The target is a bacterial UPF0033 domain-containing protein.

Target sequence: MAEKFVDARGLSCPQPVLDTKKALEEIKHGTVEVLVDTVTSKENVSRMAKKNSCQVEVETLDDGEFKLLITKTES

Starting minibinder sequence: LNIYEIIIILYITYIMYYLYKQFRPLRREYREKKKRGRASARELREIERLEREMNKLINFLMQQSDEVQDIVFKLLRILIN

Structure prediction before any mutation:
């Protein structure tokens, strides 16, 4: 179901947002799975995705990491 | 694209890149130290403070037009890579 996967763990802001936005631009609809390792990246990626009319589901992983499932519907 | 939007593009891109250059080596070193059990809470707090400053810039950028956002993101992708 995921069209794209973005591993942004270890990346410094704003790179997680940049990589996620690029992945979302590459699909017309579907799911992008994103891994981040800071609360700030989780919040920024979530906010960017919601501003672009995507649905966001956040799963908290161990060791302070997060998995975001971003769903883009056809506009 | 008007003159105000051009100024915003240059300002945001420059400041975000400058913060990124300060931030990237600090975060990389912290992550390596954490794997070896040497990282401190003070280092984590400093990293989080820098991320909050970048977060303010991202919030401001997201208030701008889609064209401004797209141009800034493209420039940053070039500069960071």

All structures and binding outcomes here are computed predictions, untested by experiment.

Following R31Q and M62A, the complex is predicted to be less stable than with the starting design, which remains the template, the best design so far. The edits remove a salt bridge to target D37 and a methionine lying against target R47, M48 and K51. The mutant cannot be placed reliably, and either loss could be responsible.

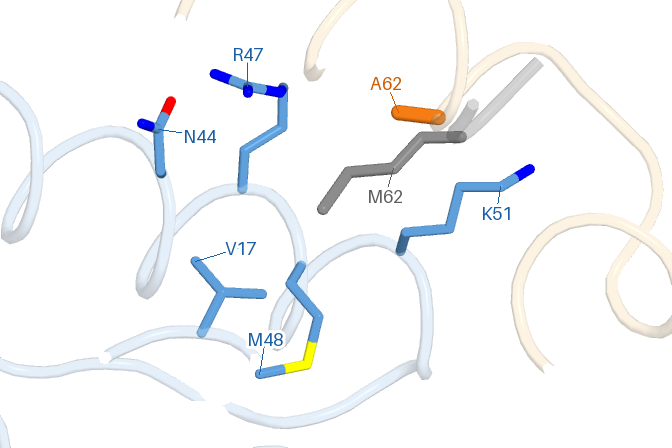
M62A near target V17, N44, R47, M48 and K51, with the old side chain gray, the new one orange and target residues blue. Only one of the repeated predictions is pictured each time, with dashes for its possible hydrogen bonds; the text follows the consensus of the predictions, so the two can differ.

With Y20L and N55E installed, the design is expected to be an inferior binder. In the template, Y20 rests on target S12 and P14, while N55 hydrogen-bonds to target N44 and R47. No dependable binding mode emerges, but leucine has less reach than tyrosine, and glutamate lacks asparagine's hydrogen-bond donor.

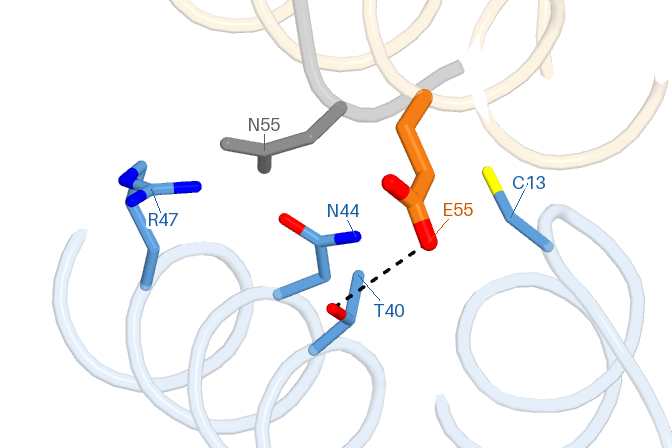
N55E beside target C13, T40, N44 and R47.

R27F with M62W, compared with the template, is predicted to roughly preserve affinity. Binder position 27 trades its salt bridge to target D37 for contact with target G10, L11, S12 and T38. The tryptophan keeps target M48 and K51 but loses R47. Gains and losses may cancel, and the template stays.

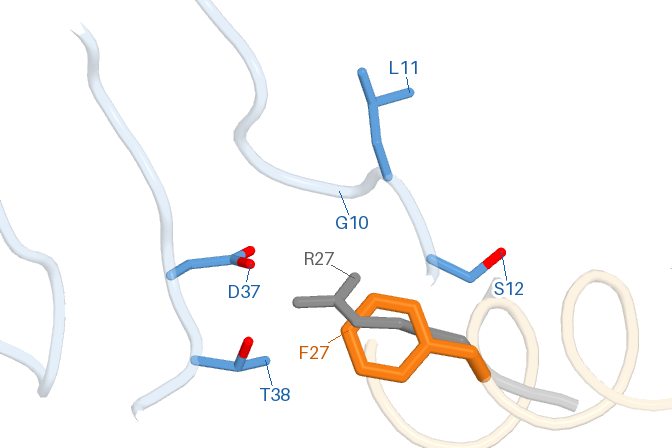
R27F with target G10, L11, S12, D37 and T38.

For the D70K and F73I mutant, the computed verdict is impaired binding. Replacing an acid near target E25 with lysine looks sensible, but the second edit removes a ring that covers target V17, L18 and K21. That loss may outweigh any electrostatic relief, though the mutant's placement is too uncertain to tell.

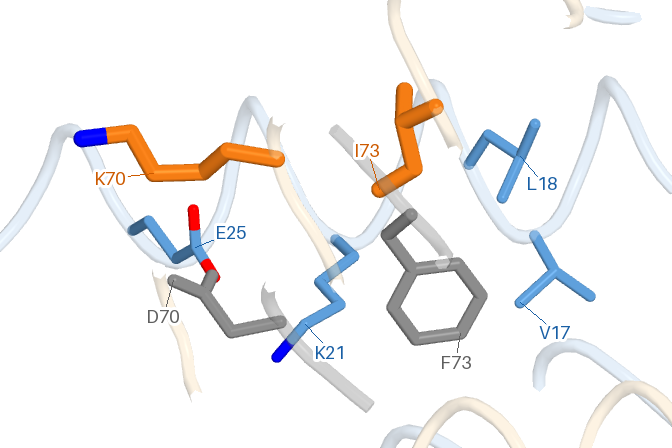
F73I and D70K near target V17, L18, K21 and E25.

For binding to the target, N59W with F73I is predicted to be detrimental. Binder N59, which hydrogen-bonds to target R47, is replaced, and again no clear bound arrangement appears. Both mutants carrying F73I fare poorly, which casts suspicion on losing the ring without isolating that edit.

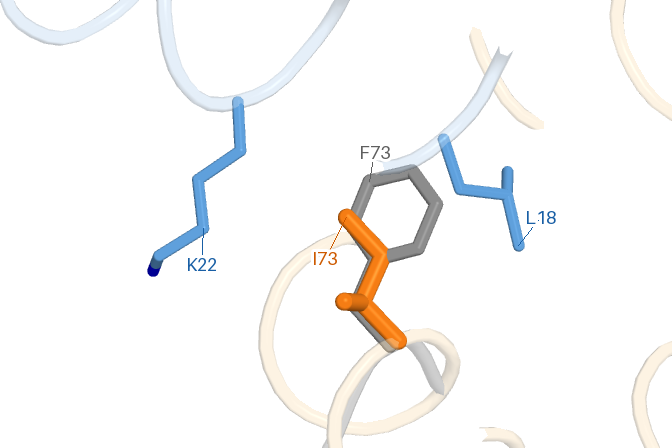
F73I near target L18 and K22, with the old binder laid onto the new pose.

Following L76D and N81D, the modelled complex is far less stable. Binder L76 originally leans on target L18, whereas N81 only grazes target Q15. The mutant has no trustworthy placement, but a plausible cause is the cost of stripping water from a charged aspartate beside a leucine.

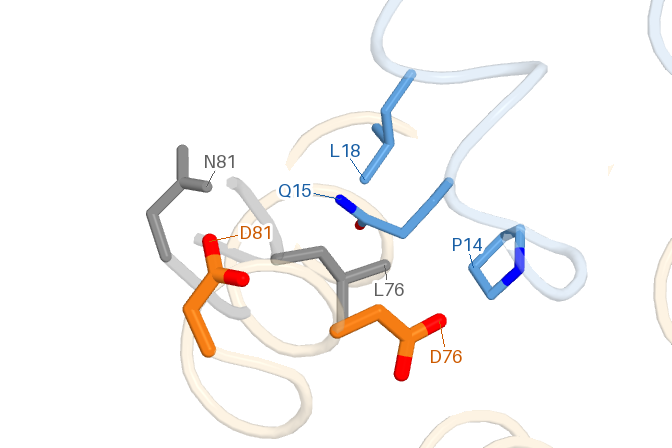
L76D and N81D with target P14, Q15 and L18.

With M16F and N55Y installed, the binder is predicted to be inferior. The template's M16 touches target P14, and its N55 hydrogen-bonds to target N44 and R47. Two rigid rings might crowd these sites or disrupt those bonds, but the mutant's geometry is too uncertain to say.

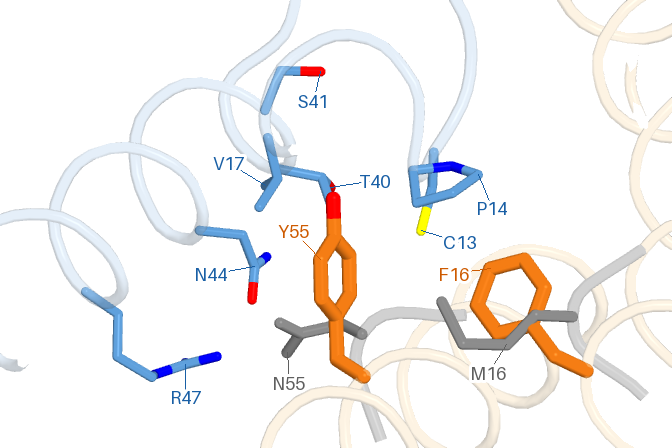
N55Y and M16F among target C13, P14, V17, T40, S41, N44 and R47.

I58M with M62F is predicted to enhance affinity over the template. Binder M58 keeps contact with target N44 and also reaches C13, while binder F62 lies against target N44, R47 and M48, giving up K51. A flexible chain beside a flat ring may fill this surface better. Elsewhere a few contacts lapse, but binder Y20 and R27 gain hydrogen bonds to target Q15 and the G10 backbone, respectively. This mutant becomes the template.

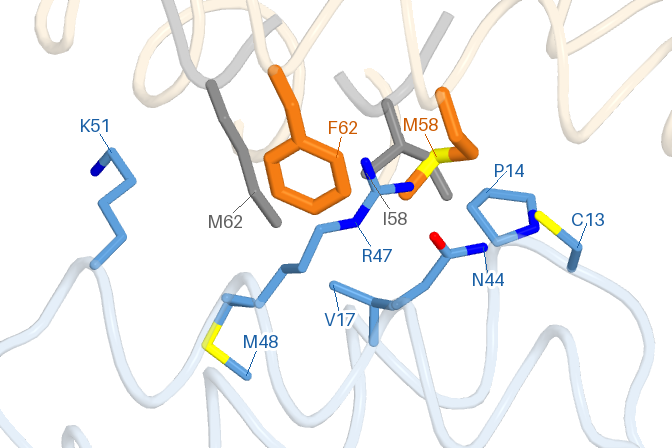
M62F and I58M with target C13, P14, V17, N44, R47, M48 and K51.

The R31H and I80W mutant receives a computed verdict of impaired binding. Binder W80 adds a hydrogen bond to target Q15, but H31 scarcely reaches target D37, the arginine's salt-bridge partner. The hydrogen bonds just gained by binder Y20 and R27 also vanish, so one attractive new contact seems insufficient to cover the losses.

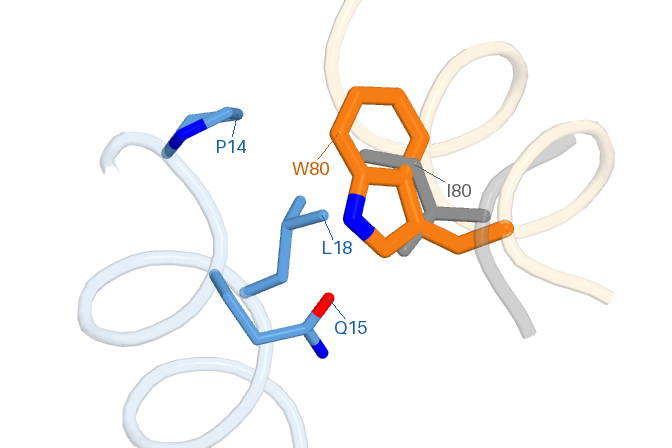
I80W beside target P14, Q15 and L18.

For predicted binding, M54L with F62M is detrimental. Binder position 54 still touches target C13, and position 62 still meets target N44, R47 and M48. The contacts therefore do not explain the decline, although methionine may cover the same neighbours less snugly than a ring.

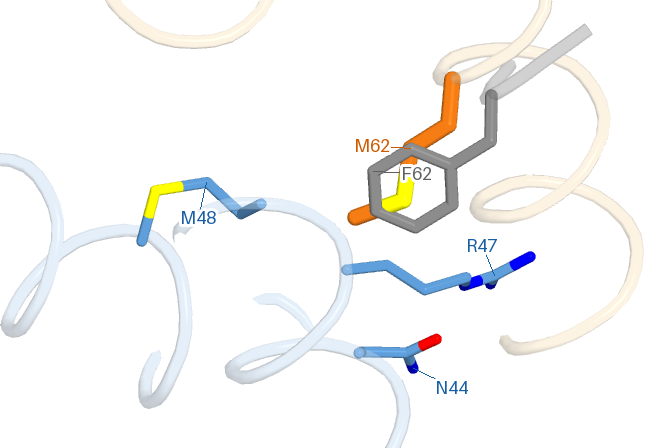
F62M against target N44, R47 and M48.

Following N55F and Q69M, the complex is predicted to be about equally stable. Binder F55 lies against target T40 and N44 but gives up the hydrogen bond to N44, while binder M69 makes fuller contact with target K51. Added packing may offset the lost bond. Neither edit is kept.

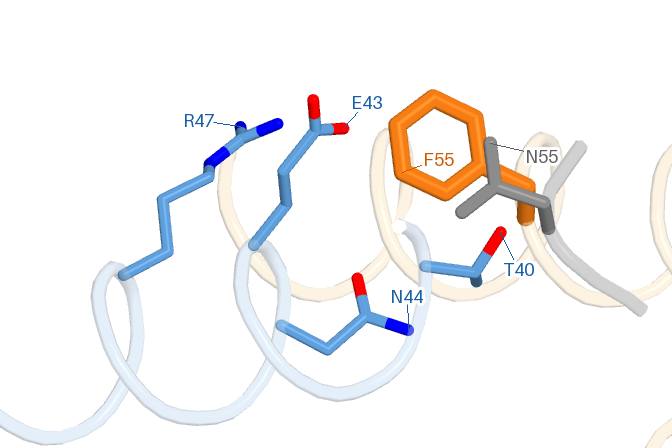
N55F near target T40, E43, N44 and R47.

With R27K and F73Y installed, the design is expected to be a superior binder. Its K27 retains the salt bridge to target D37 and runs along the target's G10, L11 and S12, with the backbone hydrogen bond moving from G10 to L11. Binder Y73 keeps the ring's contacts with target V17, L18 and K21 and adds M48. Either conservative edit could supply the gain, and both enter the template.

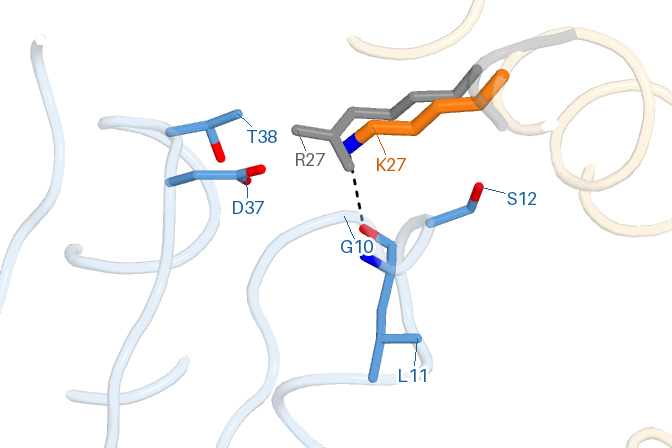
R27K with target G10, L11, S12, D37 and T38.

R77F with I80L is predicted to leave affinity about where it is. Binder position 77 loses its salt bridge to target E25 and its contact with L18, keeping only K22. Binder L80 picks up target L18 alongside P14, perhaps compensating. The template is unchanged.

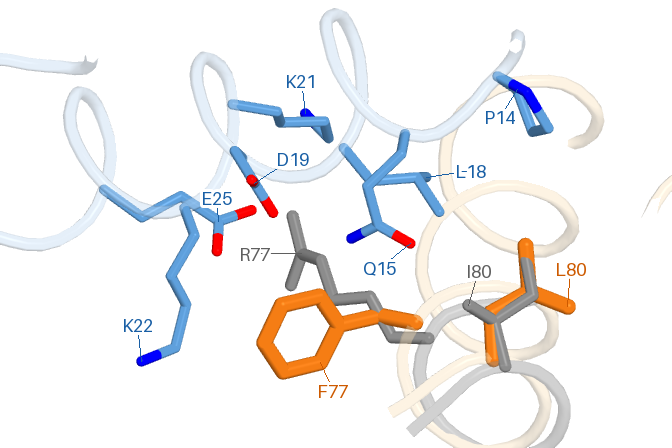
R77F and I80L among target P14, Q15, L18, D19, K21, K22 and E25.

For the F23L and M54L mutant, the computed verdict is improved binding. Binder L23 still touches target S12, and L54 keeps target C13 while ceding P14 to binder M58. Binder K27 moves its hydrogen bond from target L11 to S12, and binder R31 gains one to the target's G10 backbone. The leucines may let their neighbours settle better, and both join the template. M54L also appeared in a poorer mutant, so its partner edit or background probably matters.

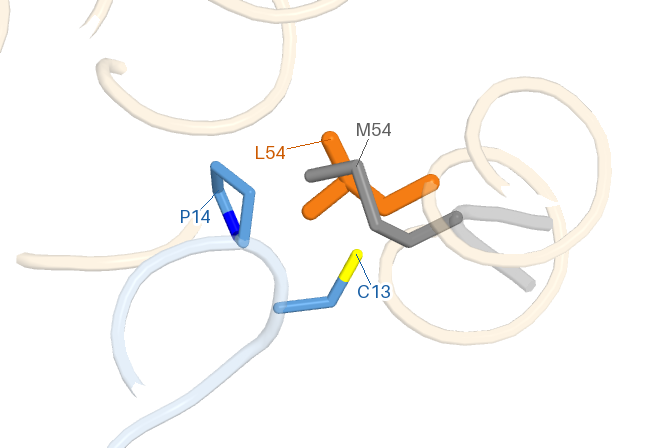
M54L beside target C13 and P14.

For binding to the target, Y20H with Y73F is predicted to be neutral. Binder H20 hydrogen-bonds to the target's C13 backbone instead of Q15 and adds contact with S12, while binder F73 loses target M48. These shifts may balance, and the template keeps both tyrosines.

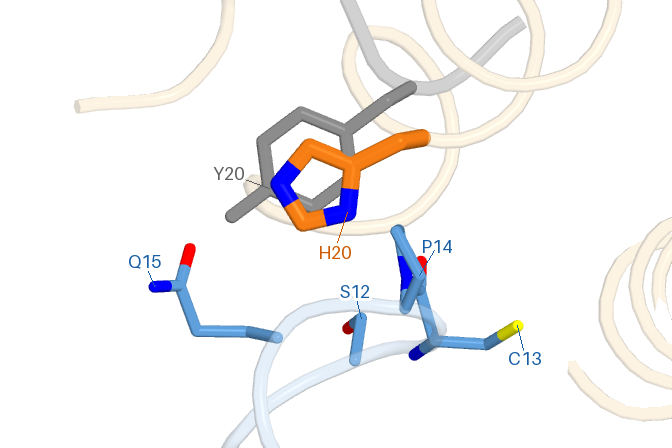
Y20H with target S12, C13, P14 and Q15.

Following R31P and R77I, the modelled complex is about as stable as before. Proline loses the hydrogen bond to the target's G10 backbone, and isoleucine exchanges target K22 and the E25 salt bridge for contact with L18. Neither arginine seems essential in this background, but the edits are not carried forward.

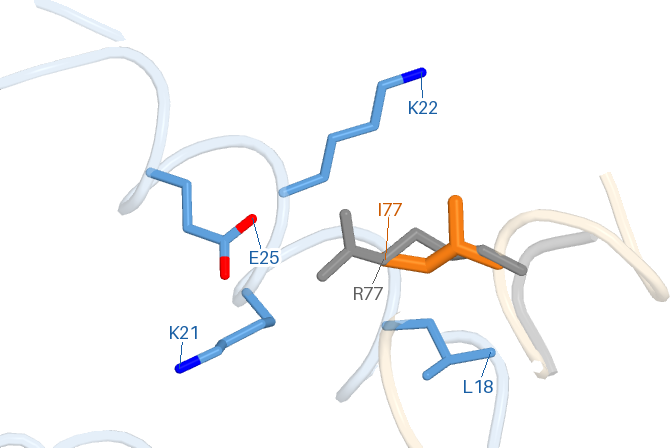
R77I near target L18, K21, K22 and E25.

With D66S and R77M installed, the binder is predicted to be superior. Salt bridges to target K51 and E25 both disappear, and binder S66 only brushes K51. However, binder M77 spreads across target L18, K21 and K22, and binder K27 gains a hydrogen bond to the target's G10 backbone. Covering a leucine and the hydrocarbon stems of lysines may be worth more than exposed charge pairs. Both edits are kept.

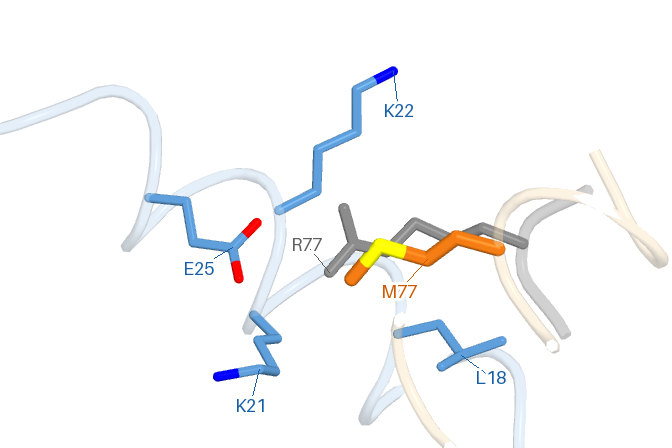
R77M against target L18, K21, K22 and E25.

The best design overall carries F23L, R27K, M54L, I58M, M62F, D66S, F73Y and R77M. Its interface is confidently modelled, and it is predicted to bind far better than the starting design.

Final sequence: LNIYEIIIILYITYIMYYLYKQLRPLKREYREKKKRGRASARELREIERLERELNKLMNFLFQQSSEVQDIVYKLLMILIN

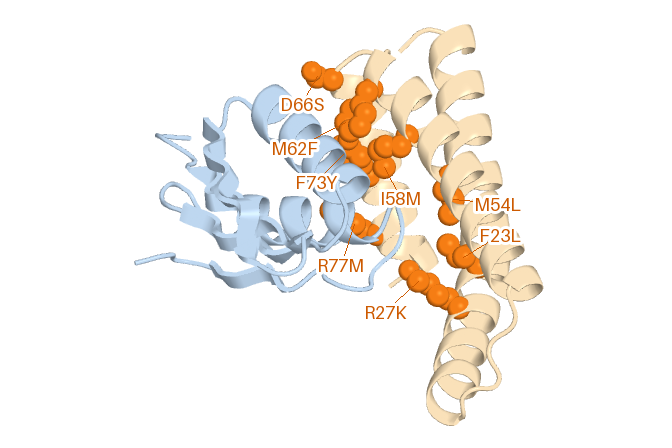
The whole final complex, with the target pale blue, the binder pale orange and side chains that differ from the start as orange spheres.

Against this target, the predictions favor a largely nonpolar centre edged with hydrogen bonds, although paired edits make each position's preference an inference. On the binder's second helix, they favor a flexible methionine at 58, spanning target C13, P14, V17 and N44, and phenylalanine at 62, against target N44, R47 and M48. On the third helix, they favor an aromatic ring at 73 and nonpolar side chains at 76, 77 and 80, covering target L18, P14 and their neighbours. Leucines suit binder positions 23 and 54 when introduced together.

Around this centre, the favored design uses polar side chains. Its K27, R31 and E51 hydrogen-bond to the target loop at G10 and S12, its Y20 and N81 to target Q15, and its N55 and N59 to target N44 and R47. Several of these positions tolerate substitution, and salt bridges to target E25 and K51 appear dispensable.

The predictions disfavor mutants that shrink binder position 62 to alanine or return it to methionine, replace the ring at 73 with isoleucine, or put glutamate or tyrosine at 55. The largest predicted loss comes with aspartates at 76 and 81, most plausibly because a charge at 76 faces the target's nonpolar L18.